Scientist: The target is a CsbD-like domain-containing protein from Gordonia, and the site is a helical surface where nonpolar side chains lie among lysines.

The target sequence is: MDKDEAKTGLAGVVEGVKGKAKEMTGKVMGDEEVTGQGLEEQKAAAAKRDSARHAAEADKHQAQADAKHTEADLREER

The starting design, a 79-residue minibinder, is: SRRLRRAGRRISERLLKEKSGEIDEDGQRLLDLQDKLLDPNTSADEVDRSFDEIERIGKKFGKMVLARILMIIAVVAAN

Modelled complex:
């Protein structure tokens, strides 16, 4: 995983903590607006984590494809 | 920031001492879970488990103490 993808994923985890803490605070206090804010923040954080995960999976898939391609080329040079 | 995490821990320690007189094993666990949640290296899975544990243990201390600890976590995480 490159640095930008890891950094985006890490930021998503941090934003998720904030959002979850807000949601739980809102539920405990009976504050529907704070609860809703926390849920929306969690949605945004999850989207960031999903984006980072998809990018990392694509990088891994491309690296695997590159290795497979190189292996095939070497076999053809007999 | 590290400074804000330390200040947040001190505030949470004060809350638990005011509620229970001393910080018992459950109180100490709550403080450790707060620090873990605010550690930027904590994995998403560990974060999820930590919130579940905070909710479970926090019921012992009552909903106002639990809400204040969660609010401290939200404030420190925002900065």
């Amino acid at each position: 995983m490159d640095k930008d993808e890891a950094k985006t994923g890490l930021a998503g985890v941090v934003e998720g903590v904030k959002g979850k803490a807000k949601e739980m605070t809102g539920k405990v206090m009976g504050d529907e607006e704070v609860t809703g804010q926390g849920l929306e923040e969690q949605k945004a954080a999850a989207a960031k984590r999903d984006s980072a995960r998809h990018a990392a999976e694509a990088d891994k898939h491309q690296a695997q494809a590159d290795a497979k391609h190189t292996e095939a080329d070497l076999r053809e040079e007999r | 920031s590290r400074r804000l995490r330390r200040a947040g821990r001190r505030i949470s320690e004060r809350l638990l001492k005011e509620k229970s007189g001393e910080i018992d094993e459950d109180g100490q666990r709550l403080l450790d879970l707060q620090d873990k949640l605010l550690d930027p290296n904590t994995s998403a899975d560990e974060v999820d488990r930590s919130f579940d544990e905070i909710e479970r243990i926090g019921k012992k201390f009552g909903k106002m103490v639990l809400a204040r600890i969660l609010m401290i976590i939200a404030v420190v995480a925002a900065n």

How do they fit together?

Colleague: All the structures and binding effects here are computed, not measured. Binder Leu37 in helix 2 and Val47 in helix 3 rest against target Val17. Also in helix 3, Phe51 covers target Val17, Lys20, Ala21 and Met24, while Glu55 touches Met24. The binder's helix 4 runs along the target from Lys18 to Met29.

Scientist: With the starting design as the current lead, what does Leu66Ala in helix 4 do?

Colleague: It is predicted to bind worse. Leu66 only grazes target Val28, yet with alanine the binder has no reliable placement. So light a contact hardly explains the loss.

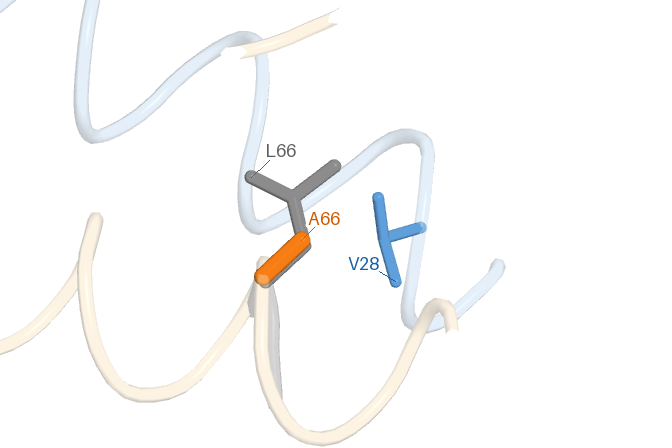
Leu66Ala beside target Val28, with the old side chain gray, the new one orange and target residues blue. Each close-up shows one of several predicted models, with close polar atoms joined by dashes; the text goes by what most predictions agree on, which may be fewer bonds.

Scientist: And Leu70Val, one turn along?

Colleague: Predicted affinity decreases sharply. Leu70 lies against target Met24 and Thr25, and the variant's binding position is uncertain. Valine is shorter and less suited to a helix, and either could matter.

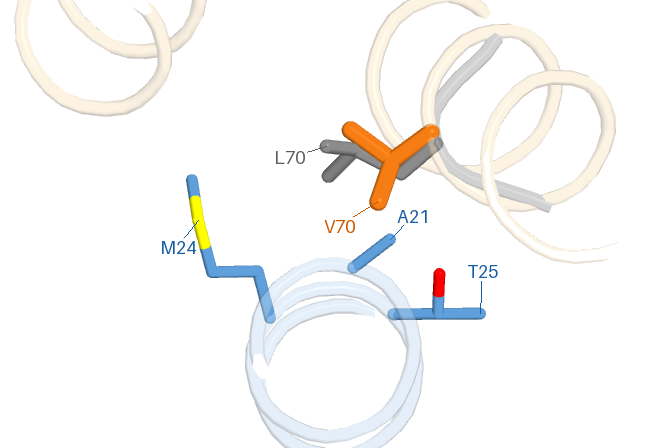
Leu70Val laid onto the earlier design's pose, with target Ala21, Met24 and Thr25.

Scientist: What about Ala67Gly in the same helix?

Colleague: It scores level with the current lead and is not kept. Ala67 nestles against target Val28 and Met29, which glycine only brushes. Two gains may compensate: a backbone hydrogen bond from binder Met71 to target Thr25, and packing of binder Ala74 against target Ala21.

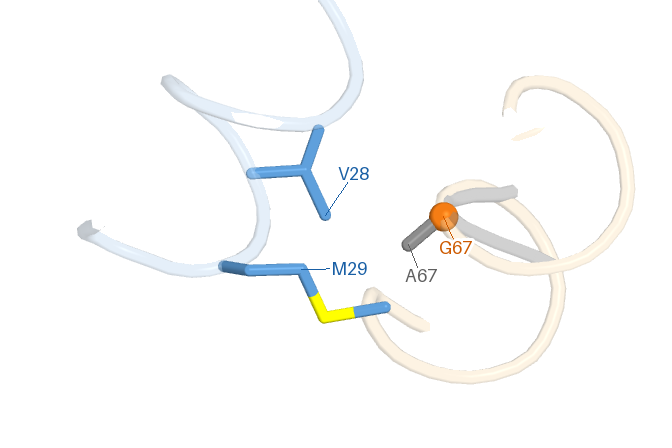
Ala67Gly with target Val28 and Met29.

Scientist: Suppose Phe51Tyr, Lys63Val, Ala67Met and Ala78Asp come together.

Colleague: The modelled interaction gets much weaker. The original residues span the site, with Phe51 in its patch, Lys63 and Ala67 on target Val28, and Ala78 on target Lys18. No dependable complex emerges for the variant, and no single substitution can be blamed.

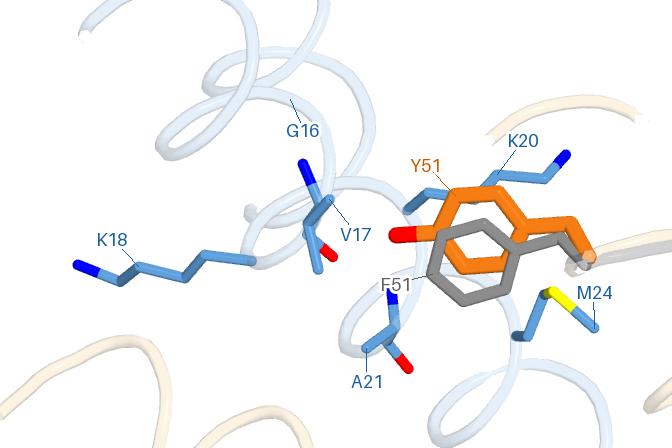
Phe51Tyr laid onto the earlier design's pose, with target residues including Val17, Lys20, Ala21 and Met24.

Scientist: How does the combination of Pro40Glu, Glu55Gln, Ala77Lys and Ala78Gly fare?

Colleague: Predicted affinity is about the same, so the starting design stays. Lys77 keeps alanine's contact with target Lys18 and adds Val14 and Val17, but Gly78 hardly reaches Lys18. In the loop, Glu40 loses proline's faint touch on target Leu10, while Gln55 still meets target Met24. Gains and losses may cancel.

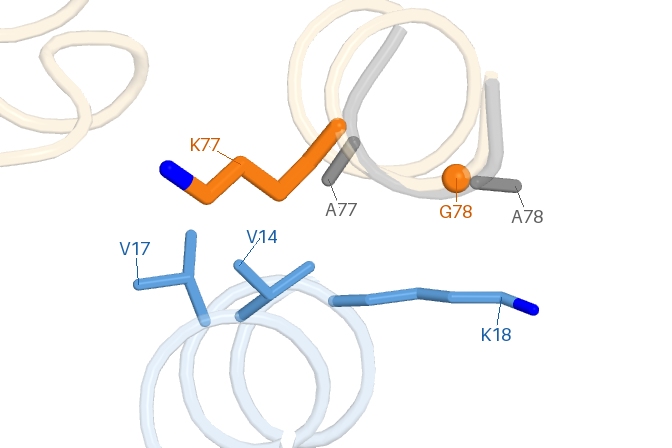
Ala77Lys and Ala78Gly with target Val14, Val17 and Lys18.

Scientist: What happens with Phe51Arg alone?

Colleague: It scores far below the current lead, with no clear bound arrangement. The phenyl ring covers a largely nonpolar patch, where arginine would probably bury a positive charge close to target Lys20.

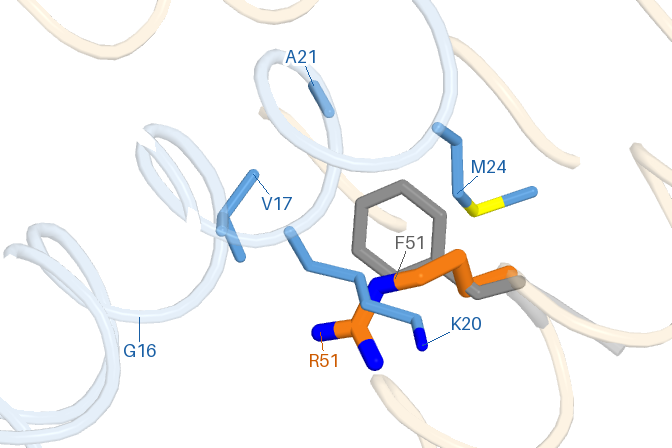
Phe51Arg laid onto the earlier design's pose, with target residues including Val17, Lys20, Ala21 and Met24.

Scientist: And Lys63Glu in helix 4?

Colleague: That is expected to reduce affinity greatly. Lys63 leans on target Val28, presumably through its hydrocarbon stem, and the variant cannot be placed reliably. Glutamate's shorter stem may bring charge too near that nonpolar residue.

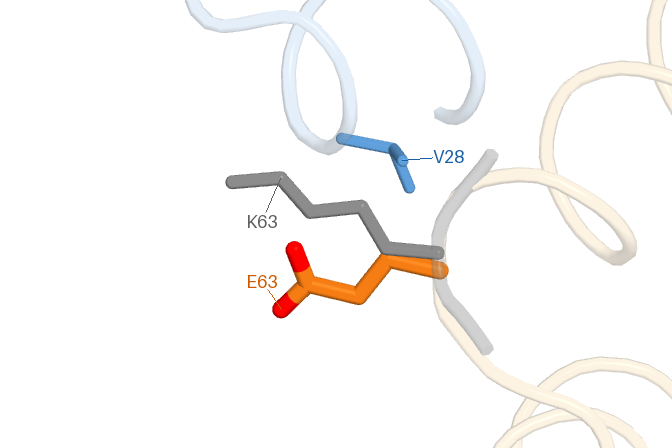
Lys63Glu with target Val28.

Scientist: What does Leu37Trp do in helix 2?

Colleague: The variant is predicted to bind far worse. Leucine fits against target Val17, whereas tryptophan leaves the docking uncertain. Its bulky double ring may crowd the interface.

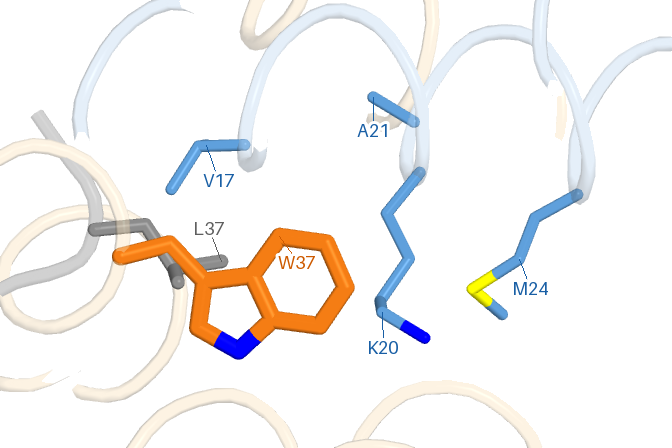
Leu37Trp with target Val17, Lys20, Ala21 and Met24.

Scientist: Back in helix 4, what about Leu66Tyr?

Colleague: The modelled interaction gets weaker. As with alanine, leucine's light touch on target Val28 gives way to an ill-defined complex. Since smaller and larger replacements both lose, leucine's shape may help seat this helix.

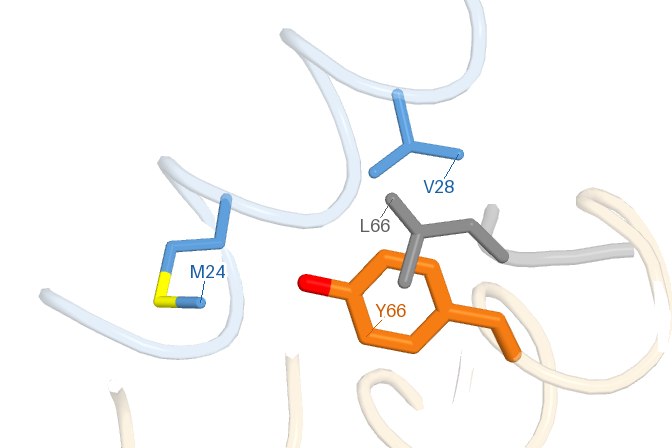
Leu66Tyr with target Met24 and Val28.

Scientist: And Ala74Ser, further along that helix?

Colleague: Predicted affinity hardly moves, and serine is not adopted. Ala74 skims target Lys18, Ala21 and Lys22. Serine forms a hydrogen bond to the Lys18 backbone, which may only repay the cost of taking its hydroxyl out of water.

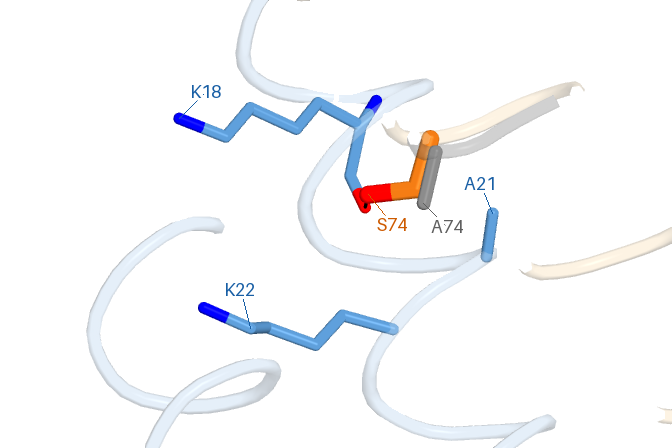
Ala74Ser with target Lys18, Ala21 and Lys22.

Scientist: What about Ala74Glu?

Colleague: Predicted affinity increases, and this variant becomes the current lead. Where alanine scarcely reaches, glutamate lies against target Lys22 and forms a salt bridge with it. Its length and negative charge both appear to suit that lysine.

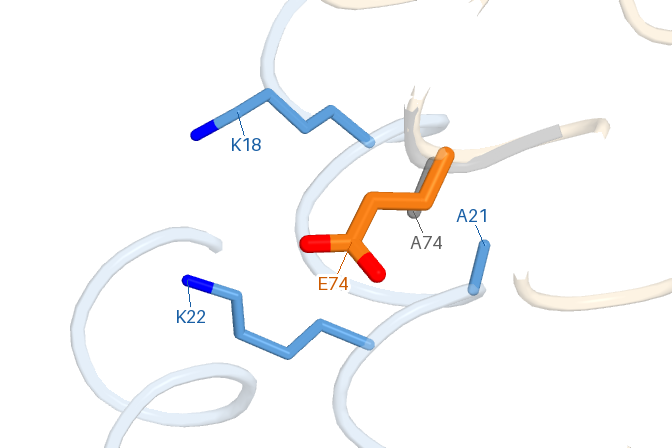
Ala74Glu with target Lys18, Ala21 and Lys22.

Scientist: With Glu74 in place, how does Leu70His fare?

Colleague: It scores far below the current lead. No trustworthy arrangement replaces leucine's packing against target Met24 and Thr25. Histidine is probably too polar for this spot.

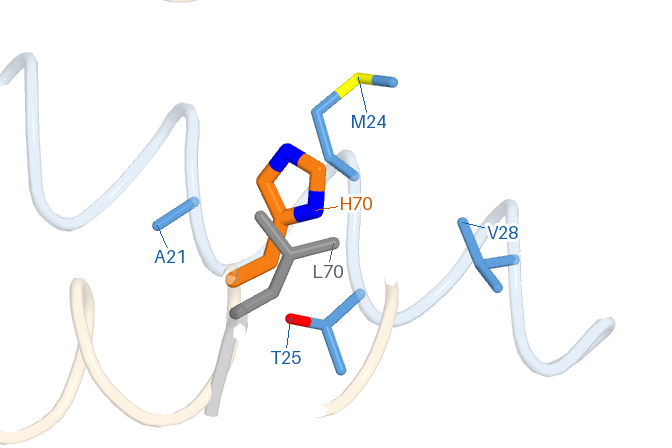
Leu70His with target Ala21, Met24, Thr25 and Val28.

Scientist: And Ala44Leu in helix 3?

Colleague: It is predicted to bind better and is carried forward. Ala44 has no lasting contact, but leucine reaches target Val13 and Arg49. The larger nonpolar side chain seems to extend the interface.

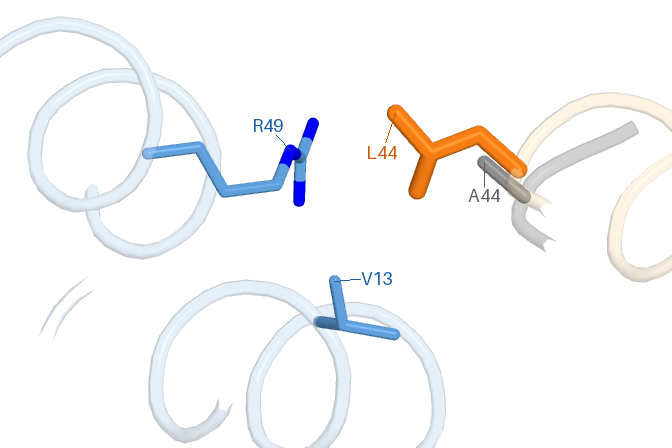
Ala44Leu with target Val13 and Arg49.

Scientist: What comes of Ser12Ala, Leu44Glu, Asp52Lys and Glu74Ala together?

Colleague: They are expected to reduce affinity, so the current lead stands. Glu44 gains a salt bridge with target Arg49 but loses Val13, and Ala74 gives up the bridge to target Lys22. Binder positions 12 and 52 have no steady contact before or after. The losses plausibly outweigh the new bridge, though the four effects cannot be separated.

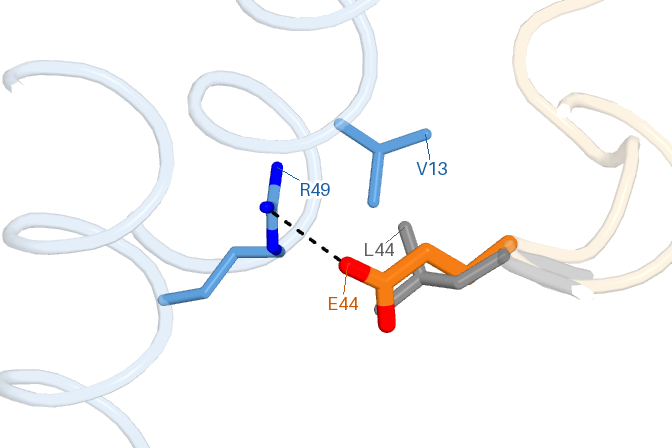
Leu44Glu with target Val13 and Arg49.

Scientist: And Leu37Val, Pro40Met, Leu70Tyr and Met71Gln together?

Colleague: The modelled interaction gets stronger, and all four enter the current lead. Met40 settles against target Leu10, Val13 and Val14, where proline only grazes Leu10. Tyr70 retains target Met24 and Thr25 and adds Val28. Val37 just brushes target Val17, as Leu37 does by this stage, and Gln71 keeps methionine's contact with target Thr25. Meanwhile, binder Val47 loses target Val17 and binder Phe51 loses target Met24. Broader packing at 40 and 70 may explain the gain, but neither is tested alone.

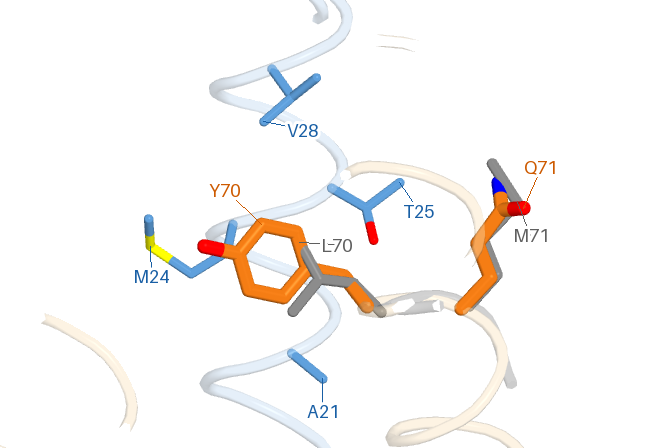
Leu70Tyr and Met71Gln with target Ala21, Met24, Thr25 and Val28.

Scientist: What does Lys36Arg in helix 2 do?

Colleague: It scores about the same and is left out. Neither side chain holds a contact with the target, and the charge is unchanged.

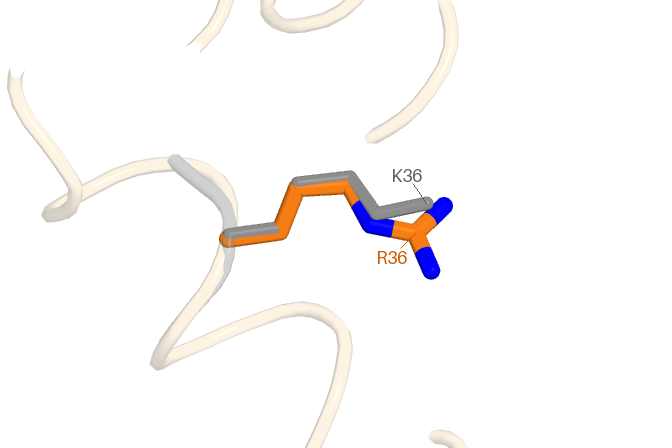
Lys36Arg, with no target residue close enough to be drawn.

Scientist: What about Glu74Ala by itself?

Colleague: Predicted affinity decreases steeply, so glutamate stays. In the current lead, Glu74 rests against target Lys22, while alanine meets target Val17 and Lys18 instead. Binder Met40 also loses target Val13, and binder Glu55 loses target Met24. This suggests that glutamate helps align the whole binder.

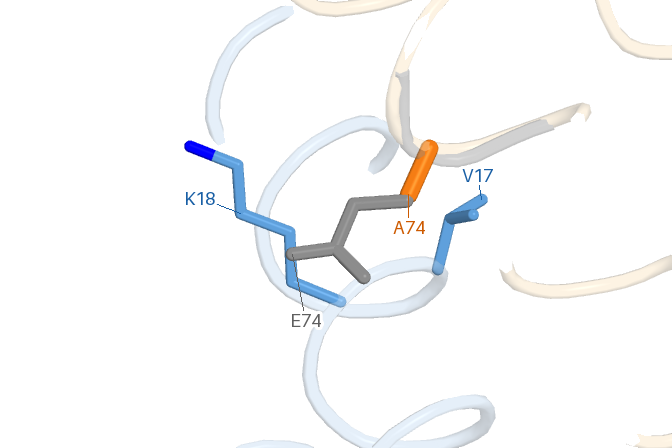
Glu74Ala with target Val17 and Lys18, the old binder laid onto the new pose.

Scientist: And Gln28Glu in the binder's helix 2?

Colleague: The modelled interaction is essentially unchanged, and the substitution is not kept. Neither residue engages the target, so the added charge has no evident partner there.

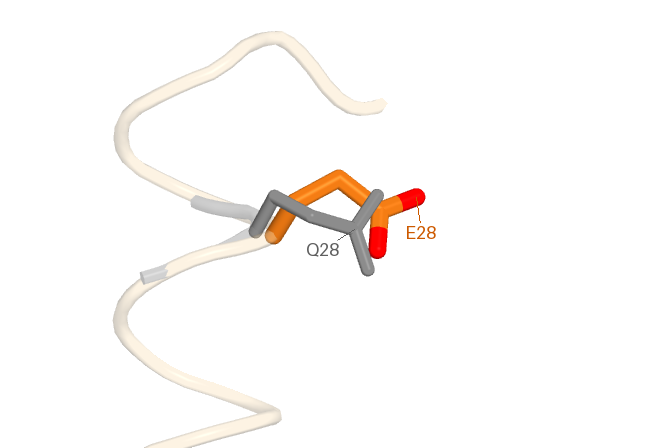
Gln28Glu, with no target residue near enough to show.

Scientist: How does Lys17Leu in the binder's helix 1 fare?

Colleague: It scores above the current lead and replaces it. Neither lysine nor leucine has a steady contact with the target, so the contacts do not explain the gain.

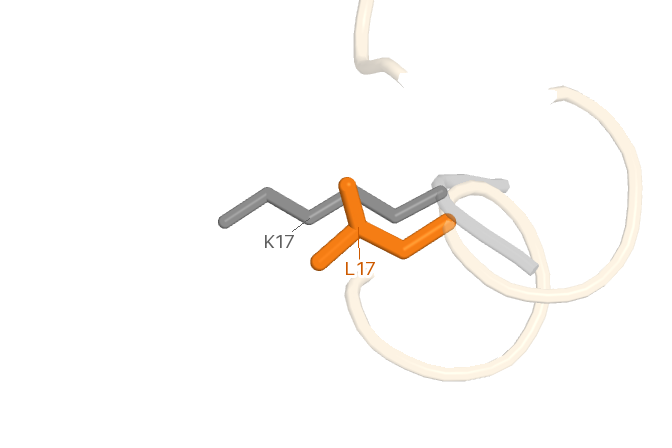
Lys17Leu, with no target residue close enough to appear.

Scientist: Which design is best overall?

Colleague: The one carrying Lys17Leu, Leu37Val, Pro40Met, Ala44Leu, Leu70Tyr, Met71Gln and Ala74Glu. It is predicted to bind far better than the starting design, and its interface is modelled with confidence.

Its sequence is: SRRLRRAGRRISERLLLEKSGEIDEDGQRLLDLQDKVLDMNTSLDEVDRSFDEIERIGKKFGKMVLARIYQIIEVVAAN

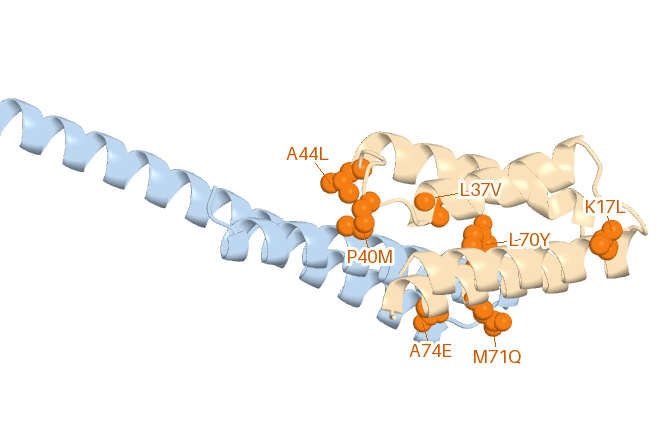
The whole final complex, with the target pale blue, the binder pale orange and side chains that differ from the start as orange spheres.

Scientist: So what does this target want from a binder?

Colleague: The predictions favor a long strip of nonpolar packing with acidic partners for nearby lysines. At one end, they favor sizeable nonpolar side chains: binder Met40 covers target Leu10, Val13 and Val14, and binder Leu44 meets target Arg49. In the middle, the binder's aromatic Phe51 covers target Val17, Lys20 and Ala21. Position 70 suits a large, mostly nonpolar residue against target Met24 and Thr25, either leucine or, alongside its companion substitutions, tyrosine. At the other end, binder Lys63, Met64, Leu66 and Ala67 gather around target Val28 and Met29.

The best-supported charged residue is binder Glu74, paired with target Lys22. Binder Glu55 also bridges to target Lys27 in the final model, though that bridge is not tested separately.

The predictions disfavor arginine at binder position 51, glutamate at 63, tryptophan at 37, alanine or tyrosine at 66, valine or histidine at 70, and a return to alanine at 74. They favor keeping the central packing intact and extending it at the edges, with side chains long enough to reach a compatible partner.